User: The target is the ribonuclease P protein component from Clostridia, and the binder is a 92-residue minibinder.

Target: MRCNLLSDNNRIRKNTDFKRAYQYGNLFFSHYFVLHSLKRDDQKSTRLGIVPSRKIKKAVLRNRLKRRIREIFKQYSKHIKKSYDLVLNTRNDAINASFEDLKKDFEHLIKKSQLEIEPGSDDQVVGS

Starting design: NRRRRFRRIRRRIRRRLRRRHPDLSPEDFRRLLFRFLAYFFVLVLQNDGDLDEAEALASDGEDFFAEGVENDSGYSEASFDELLAEFDRLLQ

How does the design sit?

Model: All structures and binding effects here are computed, not measured. The binder's helix 2 lays Tyr39, Phe41 and Val42 against target Tyr22, Phe29, Val34 and Asn89. Helix 3 meets target Gln23, while Glu82 and Glu86 on helix 4 form salt bridges with target Lys112 and Arg91.

User: Would one expect the R35Y mutant to bind less well than the starting design?

Model: Yes, much weaker binding is predicted. Arg35, on helix 2, only grazes target Gln23 and Tyr24, yet tyrosine leaves no reliable pose. Such light contacts don't explain the loss.

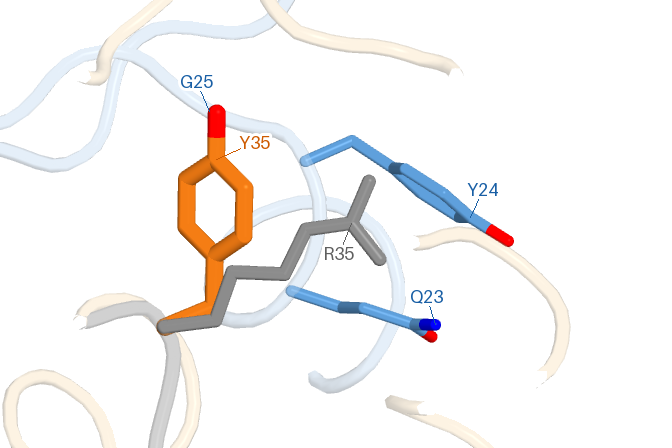
R35Y near target Gln23, Tyr24 and Gly25, with the old side chain gray, the new one orange and target residues blue. These views use one predicted model apiece and draw its polar contacts as dashes; only those that persist from model to model count as bonds in the text.

User: Do Q46R and L83M together reduce binding?

Model: Yes, sharply, by prediction. Gln46 on helix 2 rests against target Val51, and Leu83 on helix 4 skims target Leu27 and Phe29. The mutant finds no convincing placement. Added positive charge may suit this basic surface poorly, but either mutation could be responsible.

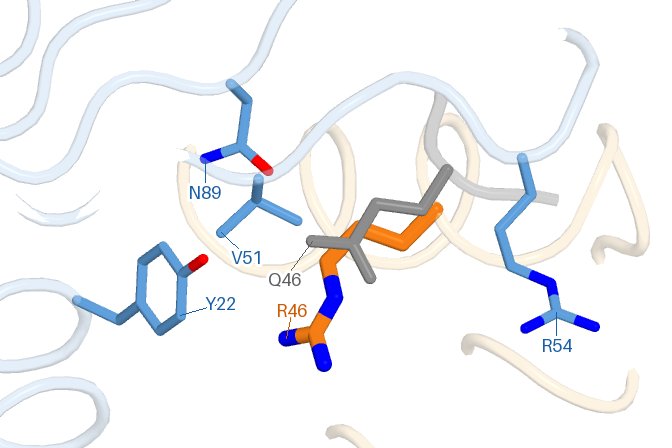
Q46R with target Tyr22, Val51, Arg54 and Asn89.

User: Does the E86V mutant bind more tightly or more loosely?

Model: Far more loosely, the model suggests, with no dependable pose. Glu86 lies against target Phe29 and pairs with Arg91. Valine is hydrophobic but cannot form that salt bridge, which probably matters.

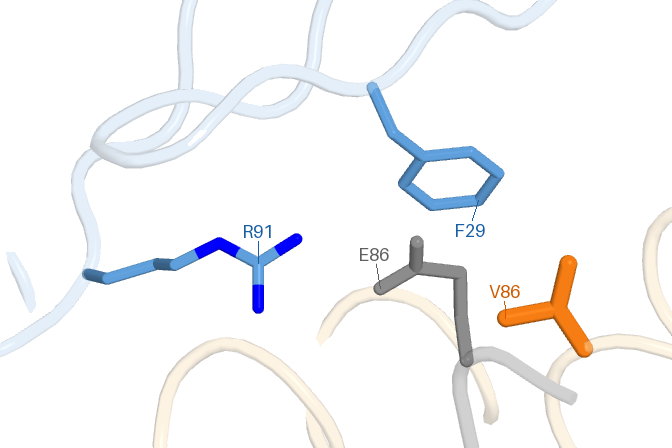
E86V with target Phe29 and Arg91.

User: Rate F41M as positive, negative or null for affinity.

Model: Strongly negative, as predicted. Phe41 nestles against Phe29 and Val34 on the target's strands, and with methionine the docking becomes uncertain. A flexible chain seems a poor substitute for a flat, rigid ring.

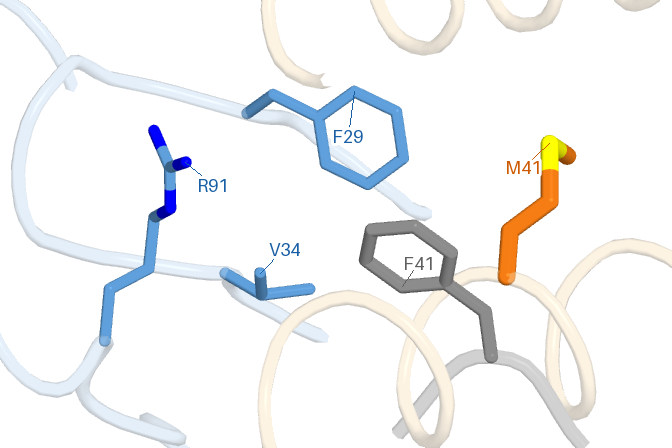
F41M with target Phe29, Val34 and Arg91.

User: Tell me whether Q46P leaves binding better or worse.

Model: Much worse, computationally. Gln46's contact with target Val51 gives way to no trustworthy pose. Proline lacks a backbone amide hydrogen and may distort helix 2.

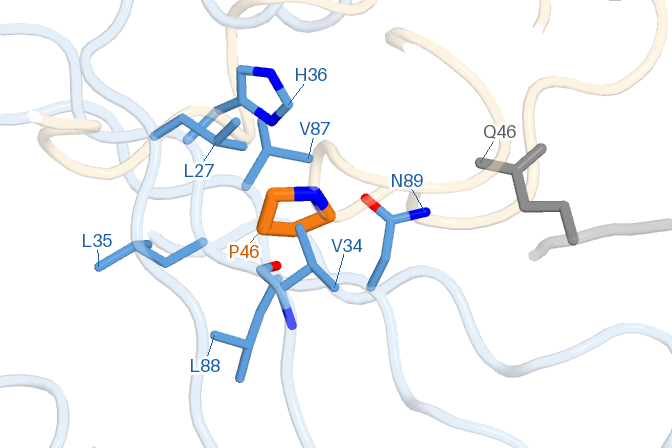
Q46P laid onto the earlier pose, with target Val34, His36 and Asn89 among the residues drawn.

User: Would one expect E86K to weaken binding?

Model: Yes, a large drop is expected, and no clear pose emerges. Lysine puts positive charge where glutamate paired with target Arg91. Together with the valine result, this suggests the position needs its acid.

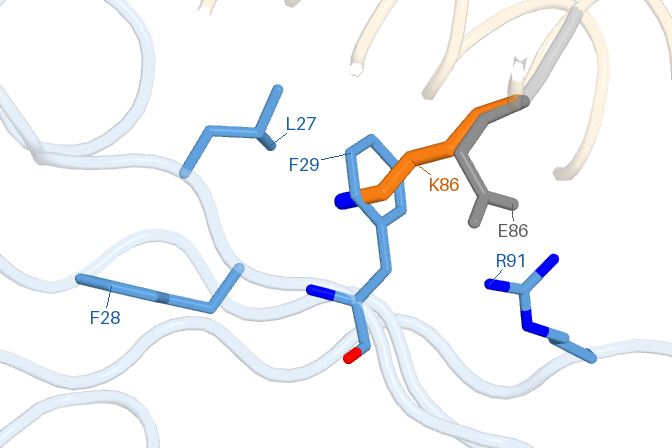
E86K laid onto the earlier pose, with target Leu27, Phe28, Phe29 and Arg91.

User: Does D48Q reduce binding?

Model: Yes, the predicted reduction is large. Asp48, in the loop after helix 2, touches target Lys55, and so does glutamine. The contact alone explains nothing, though losing a negative charge beside this basic loop is a plausible cost.

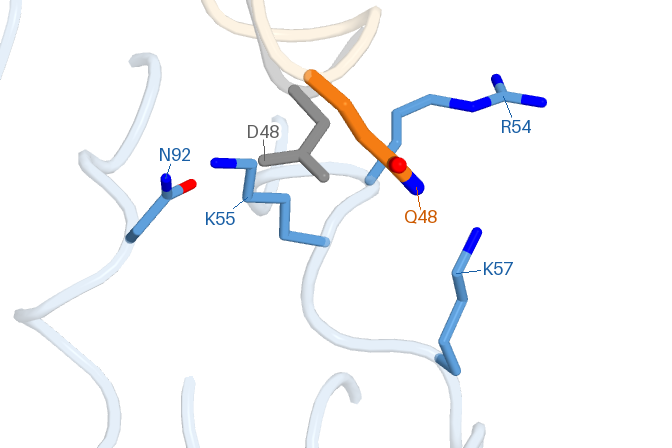
D48Q with target Arg54, Lys55, Lys57 and Asn92.

User: Is the G74Q mutant a tighter or looser binder?

Model: Neither; it is predicted to bind about as well. Gly74, in a binder loop, hardly reaches target Asn26. Glutamine leans on that residue and hydrogen-bonds to the backbone of target Leu27, but the added contacts bring no evident benefit. The starting design remains the current lead.

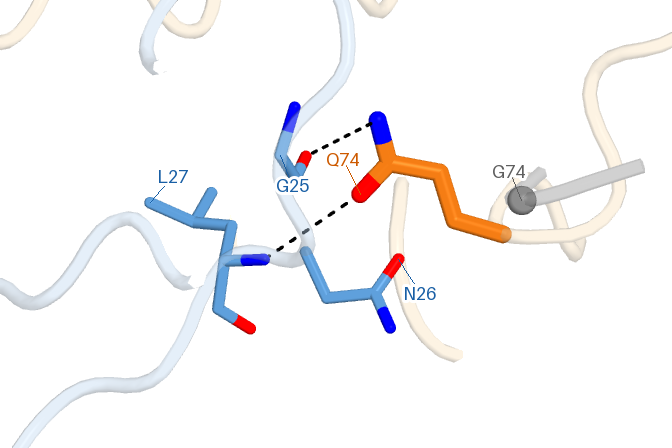
G74Q with target Gly25, Asn26 and Leu27.

User: How would you rate E67Q for affinity?

Model: Positive, by prediction, and it becomes the current lead. Loop residue Glu67 brushes target Gln23 and Tyr24, while glutamine brushes only Gln23. Elsewhere, binder Arg35 gains hydrogen bonds to the backbone of target Tyr24 and Gly25, Val42 trades target Tyr22 for Val34, and Arg89 eases away from the like-charged target Arg91. The benefit may be indirect, perhaps because the acid no longer distracts Arg35.

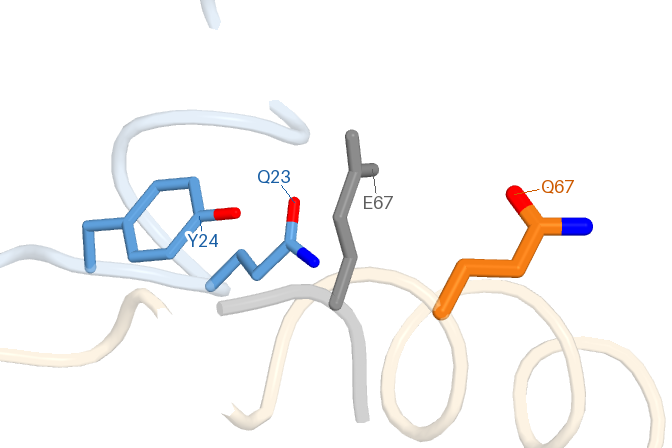
E67Q with target Gln23 and Tyr24.

User: Does adding S73T leave binding better or worse than the current lead's?

Model: Better, as modelled, so it joins E67Q in the current lead. Neither serine nor threonine at this loop position keeps a lasting hold on the target, so contacts don't account for the gain.

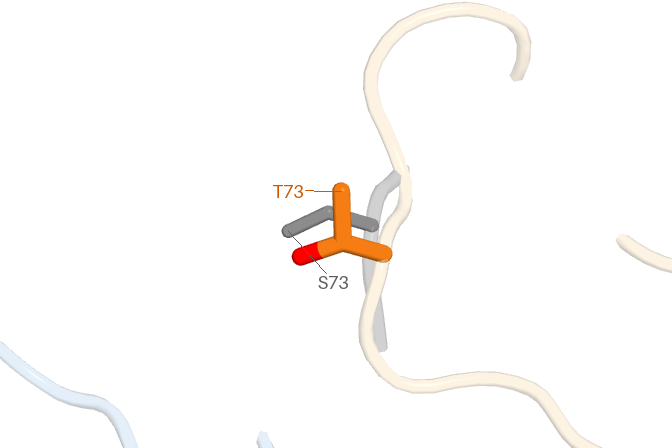
S73T, with no target residue close enough to be drawn.

User: Is the Q46Y mutant expected to bind less well than the current lead?

Model: Yes, far weaker binding is predicted. In the current lead, Gln46 lies against target Arg54, and tyrosine reaches Val51 as well. However, binder Arg35 and Asp72 lose their packing on target Tyr24, and Arg35 loses its bond to the Gly25 backbone. The ring may gain locally at the expense of another patch.

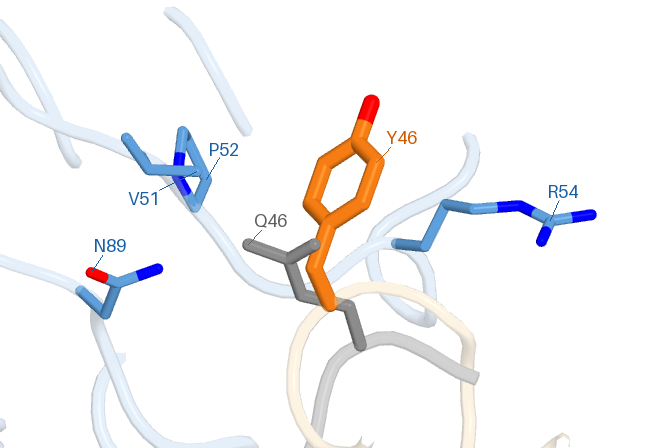
Q46Y with target Val51, Pro52, Arg54 and Asn89.

User: Do F34I and R35W together reduce binding?

Model: Yes, heavily, according to the prediction, and no credible pose remains. On helix 2, Phe34 covers target Leu27, while Arg35 hydrogen-bonds to the backbone from target Gln23 to Gly25. Tryptophan is unlikely to reproduce that network, consistent with the tyrosine result, but isoleucine's smaller surface could also be responsible.

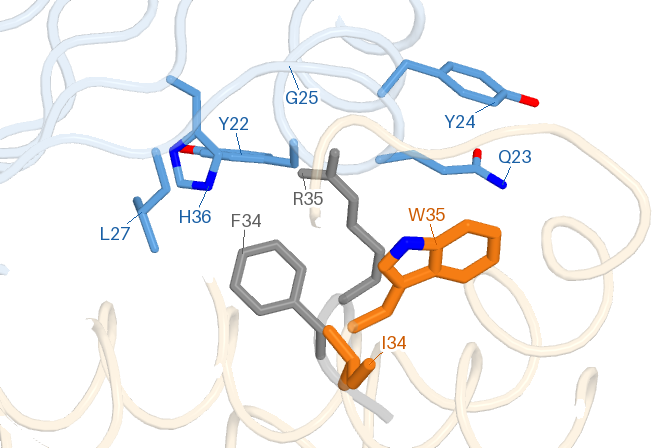
R35W and F34I with target Tyr22, Gln23, Tyr24, Gly25, Leu27 and His36.

User: With Q46Y and F64S together, is binding tighter or looser than the current lead's?

Model: Tighter, by prediction, and both are carried forward. Tyr46 again contacts target Val51 and Arg54, now adding a backbone-to-backbone hydrogen bond with Arg54. On helix 3, Phe64 had pressed against target Lys19 and Gln23, with a backbone bond to the latter; serine simply hydrogen-bonds to Gln23. Binder Asp48 gains a bond to target Asn92, while Phe65 and Asp72 let go of target Tyr22 and Tyr24, respectively.

Since Q46Y alone fares badly, F64S makes the difference in its presence, perhaps by making room for the binder to settle. Its effect without Tyr46 is unknown.

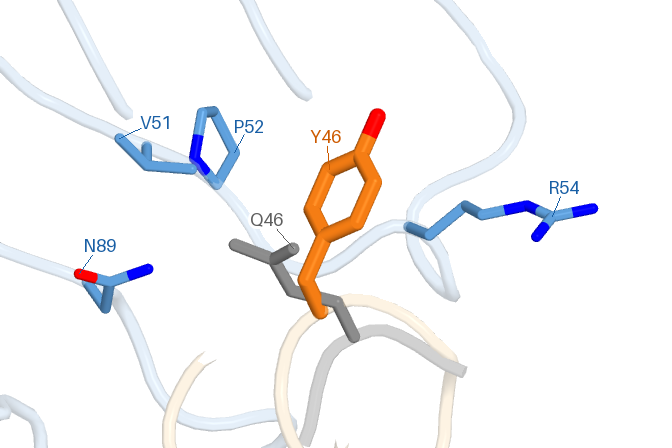
Q46Y with target Val51, Pro52, Arg54 and Asn89.

User: Rate R89Q for affinity: positive, negative or null?

Model: Very negative, in the prediction. Arg89 on helix 4 sits near target Arg91 in the current lead, an apparent repulsion. Glutamine removes it and hydrogen-bonds to target Lys55, but the binder adopts a different pose. Arginine may help maintain the original arrangement, though its contacts don't show how.

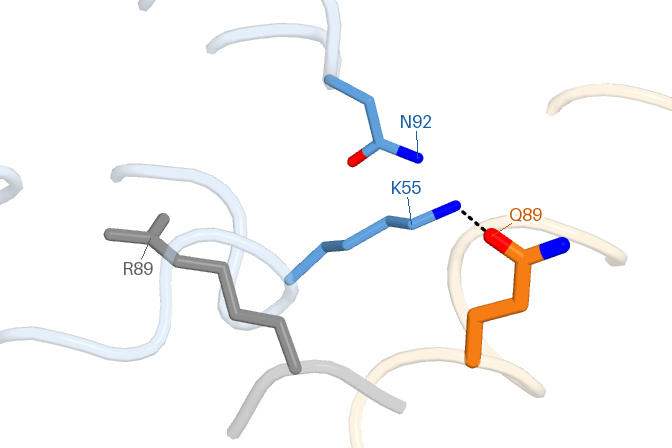
R89Q with target Lys55 and Asn92, the old binder laid onto the new pose.

User: Tell me whether F65M makes binding better or worse.

Model: Much worse, as computed. Phenylalanine and methionine both meet target Gln23 from helix 3. Yet binder Val42 loses target Val34, Tyr46 loses its backbone bond to target Arg54, and Asp48 loses target Asn92. The ring may brace the binder so those distant contacts can form.

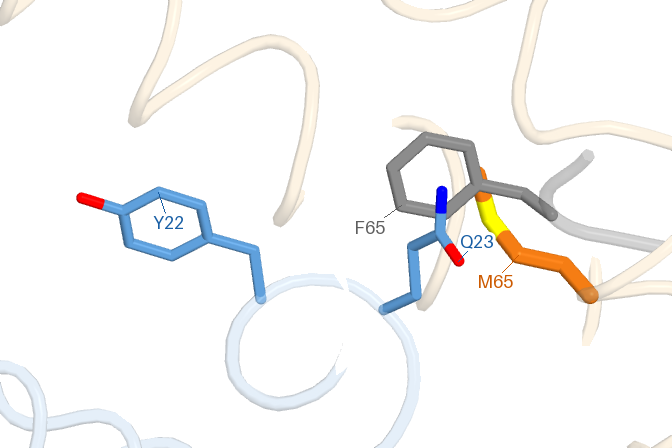
F65M with target Tyr22 and Gln23.

User: Would one expect F65L with E82Y to bind less well?

Model: Yes, much poorer binding is expected, with no settled pose. The mutant gives up Phe65's ring against target Gln23, along with Glu82, which touches target Phe29 and forms a salt bridge with Lys112. Either loss could be responsible.

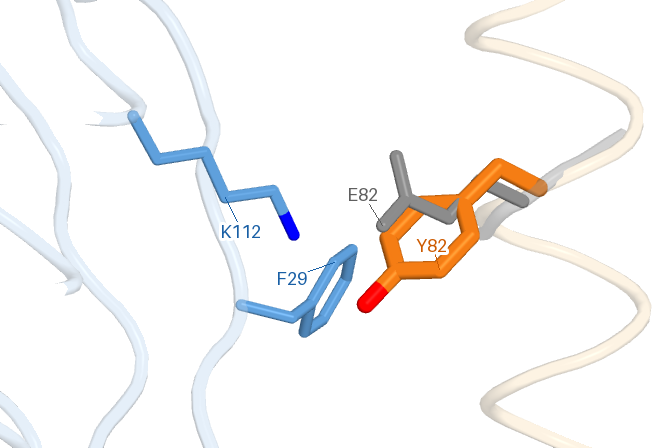
E82Y laid onto the earlier pose, with target Phe29 and Lys112.

User: Does Y46V reduce binding?

Model: Yes, the modelled loss is large. Tyr46's contacts with target Val51 and Arg54 disappear, and valine meets target Val34 and Asn89 as the pose shifts. Binder Val42 picks up target Leu27, and Leu45 and Leu83 pick up Phe29, but Phe34 and Phe41 lose their partners. Valine may be too short to preserve the alignment.

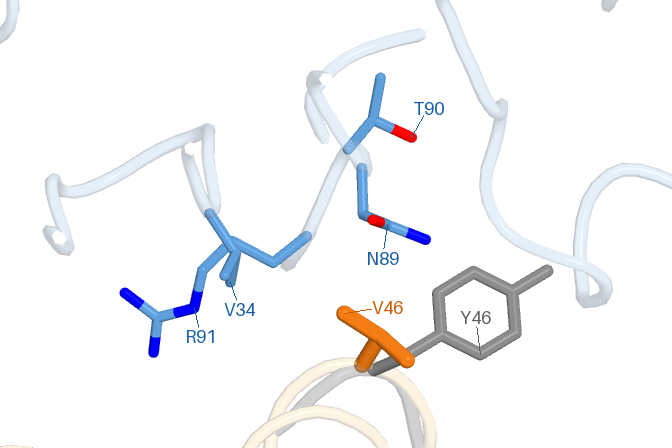
Y46V with target Val34, Asn89, Thr90 and Arg91, the old binder laid onto the new pose.

User: Which design comes out best overall?

Model: The one carrying Q46Y, F64S, E67Q and S73T. It is predicted to bind far better than the start, with a confidently modelled interface.

Final design: NRRRRFRRIRRRIRRRLRRRHPDLSPEDFRRLLFRFLAYFFVLVLYNDGDLDEAEALASDGEDSFAQGVENDTGYSEASFDELLAEFDRLLQ

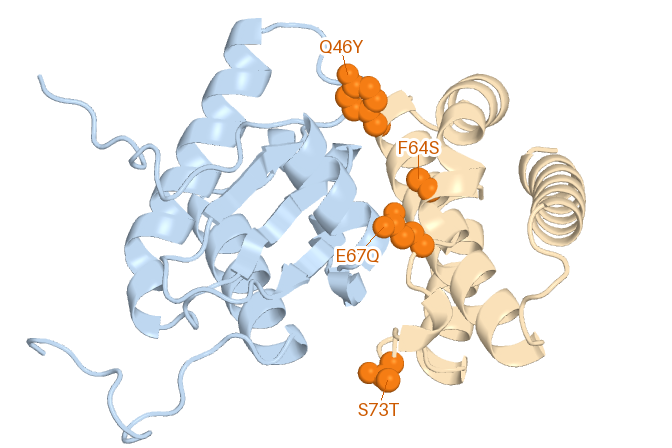
The final complex, with the target pale blue, the binder pale orange and side chains that differ from the start as orange spheres.

User: What does this target want from a binder?

Model: The predictions favor a hydrophobic helix 2 face, with Phe41's ring on target Phe29 and Val34, flanked by Phe34, Tyr39 and Val42. They favor Arg35 bonding to the target backbone near Gln23, and Phe65's ring against Gln23 itself. Acids suit the basic edges: Glu86 by target Arg91, Asp48 by Lys55 and, less certainly, Glu82 by Lys112. Tyr46 suits target Val51 and Arg54 when paired with the small Ser64, and the binder's loop does better with Gln67 and Thr73.

They disfavor methionine at binder position 41 or 65, aromatics at 35, proline or valine at 46, and losing the acid at 48 or 86. Even Arg89, despite the like charge nearby, is predicted to serve better than glutamine.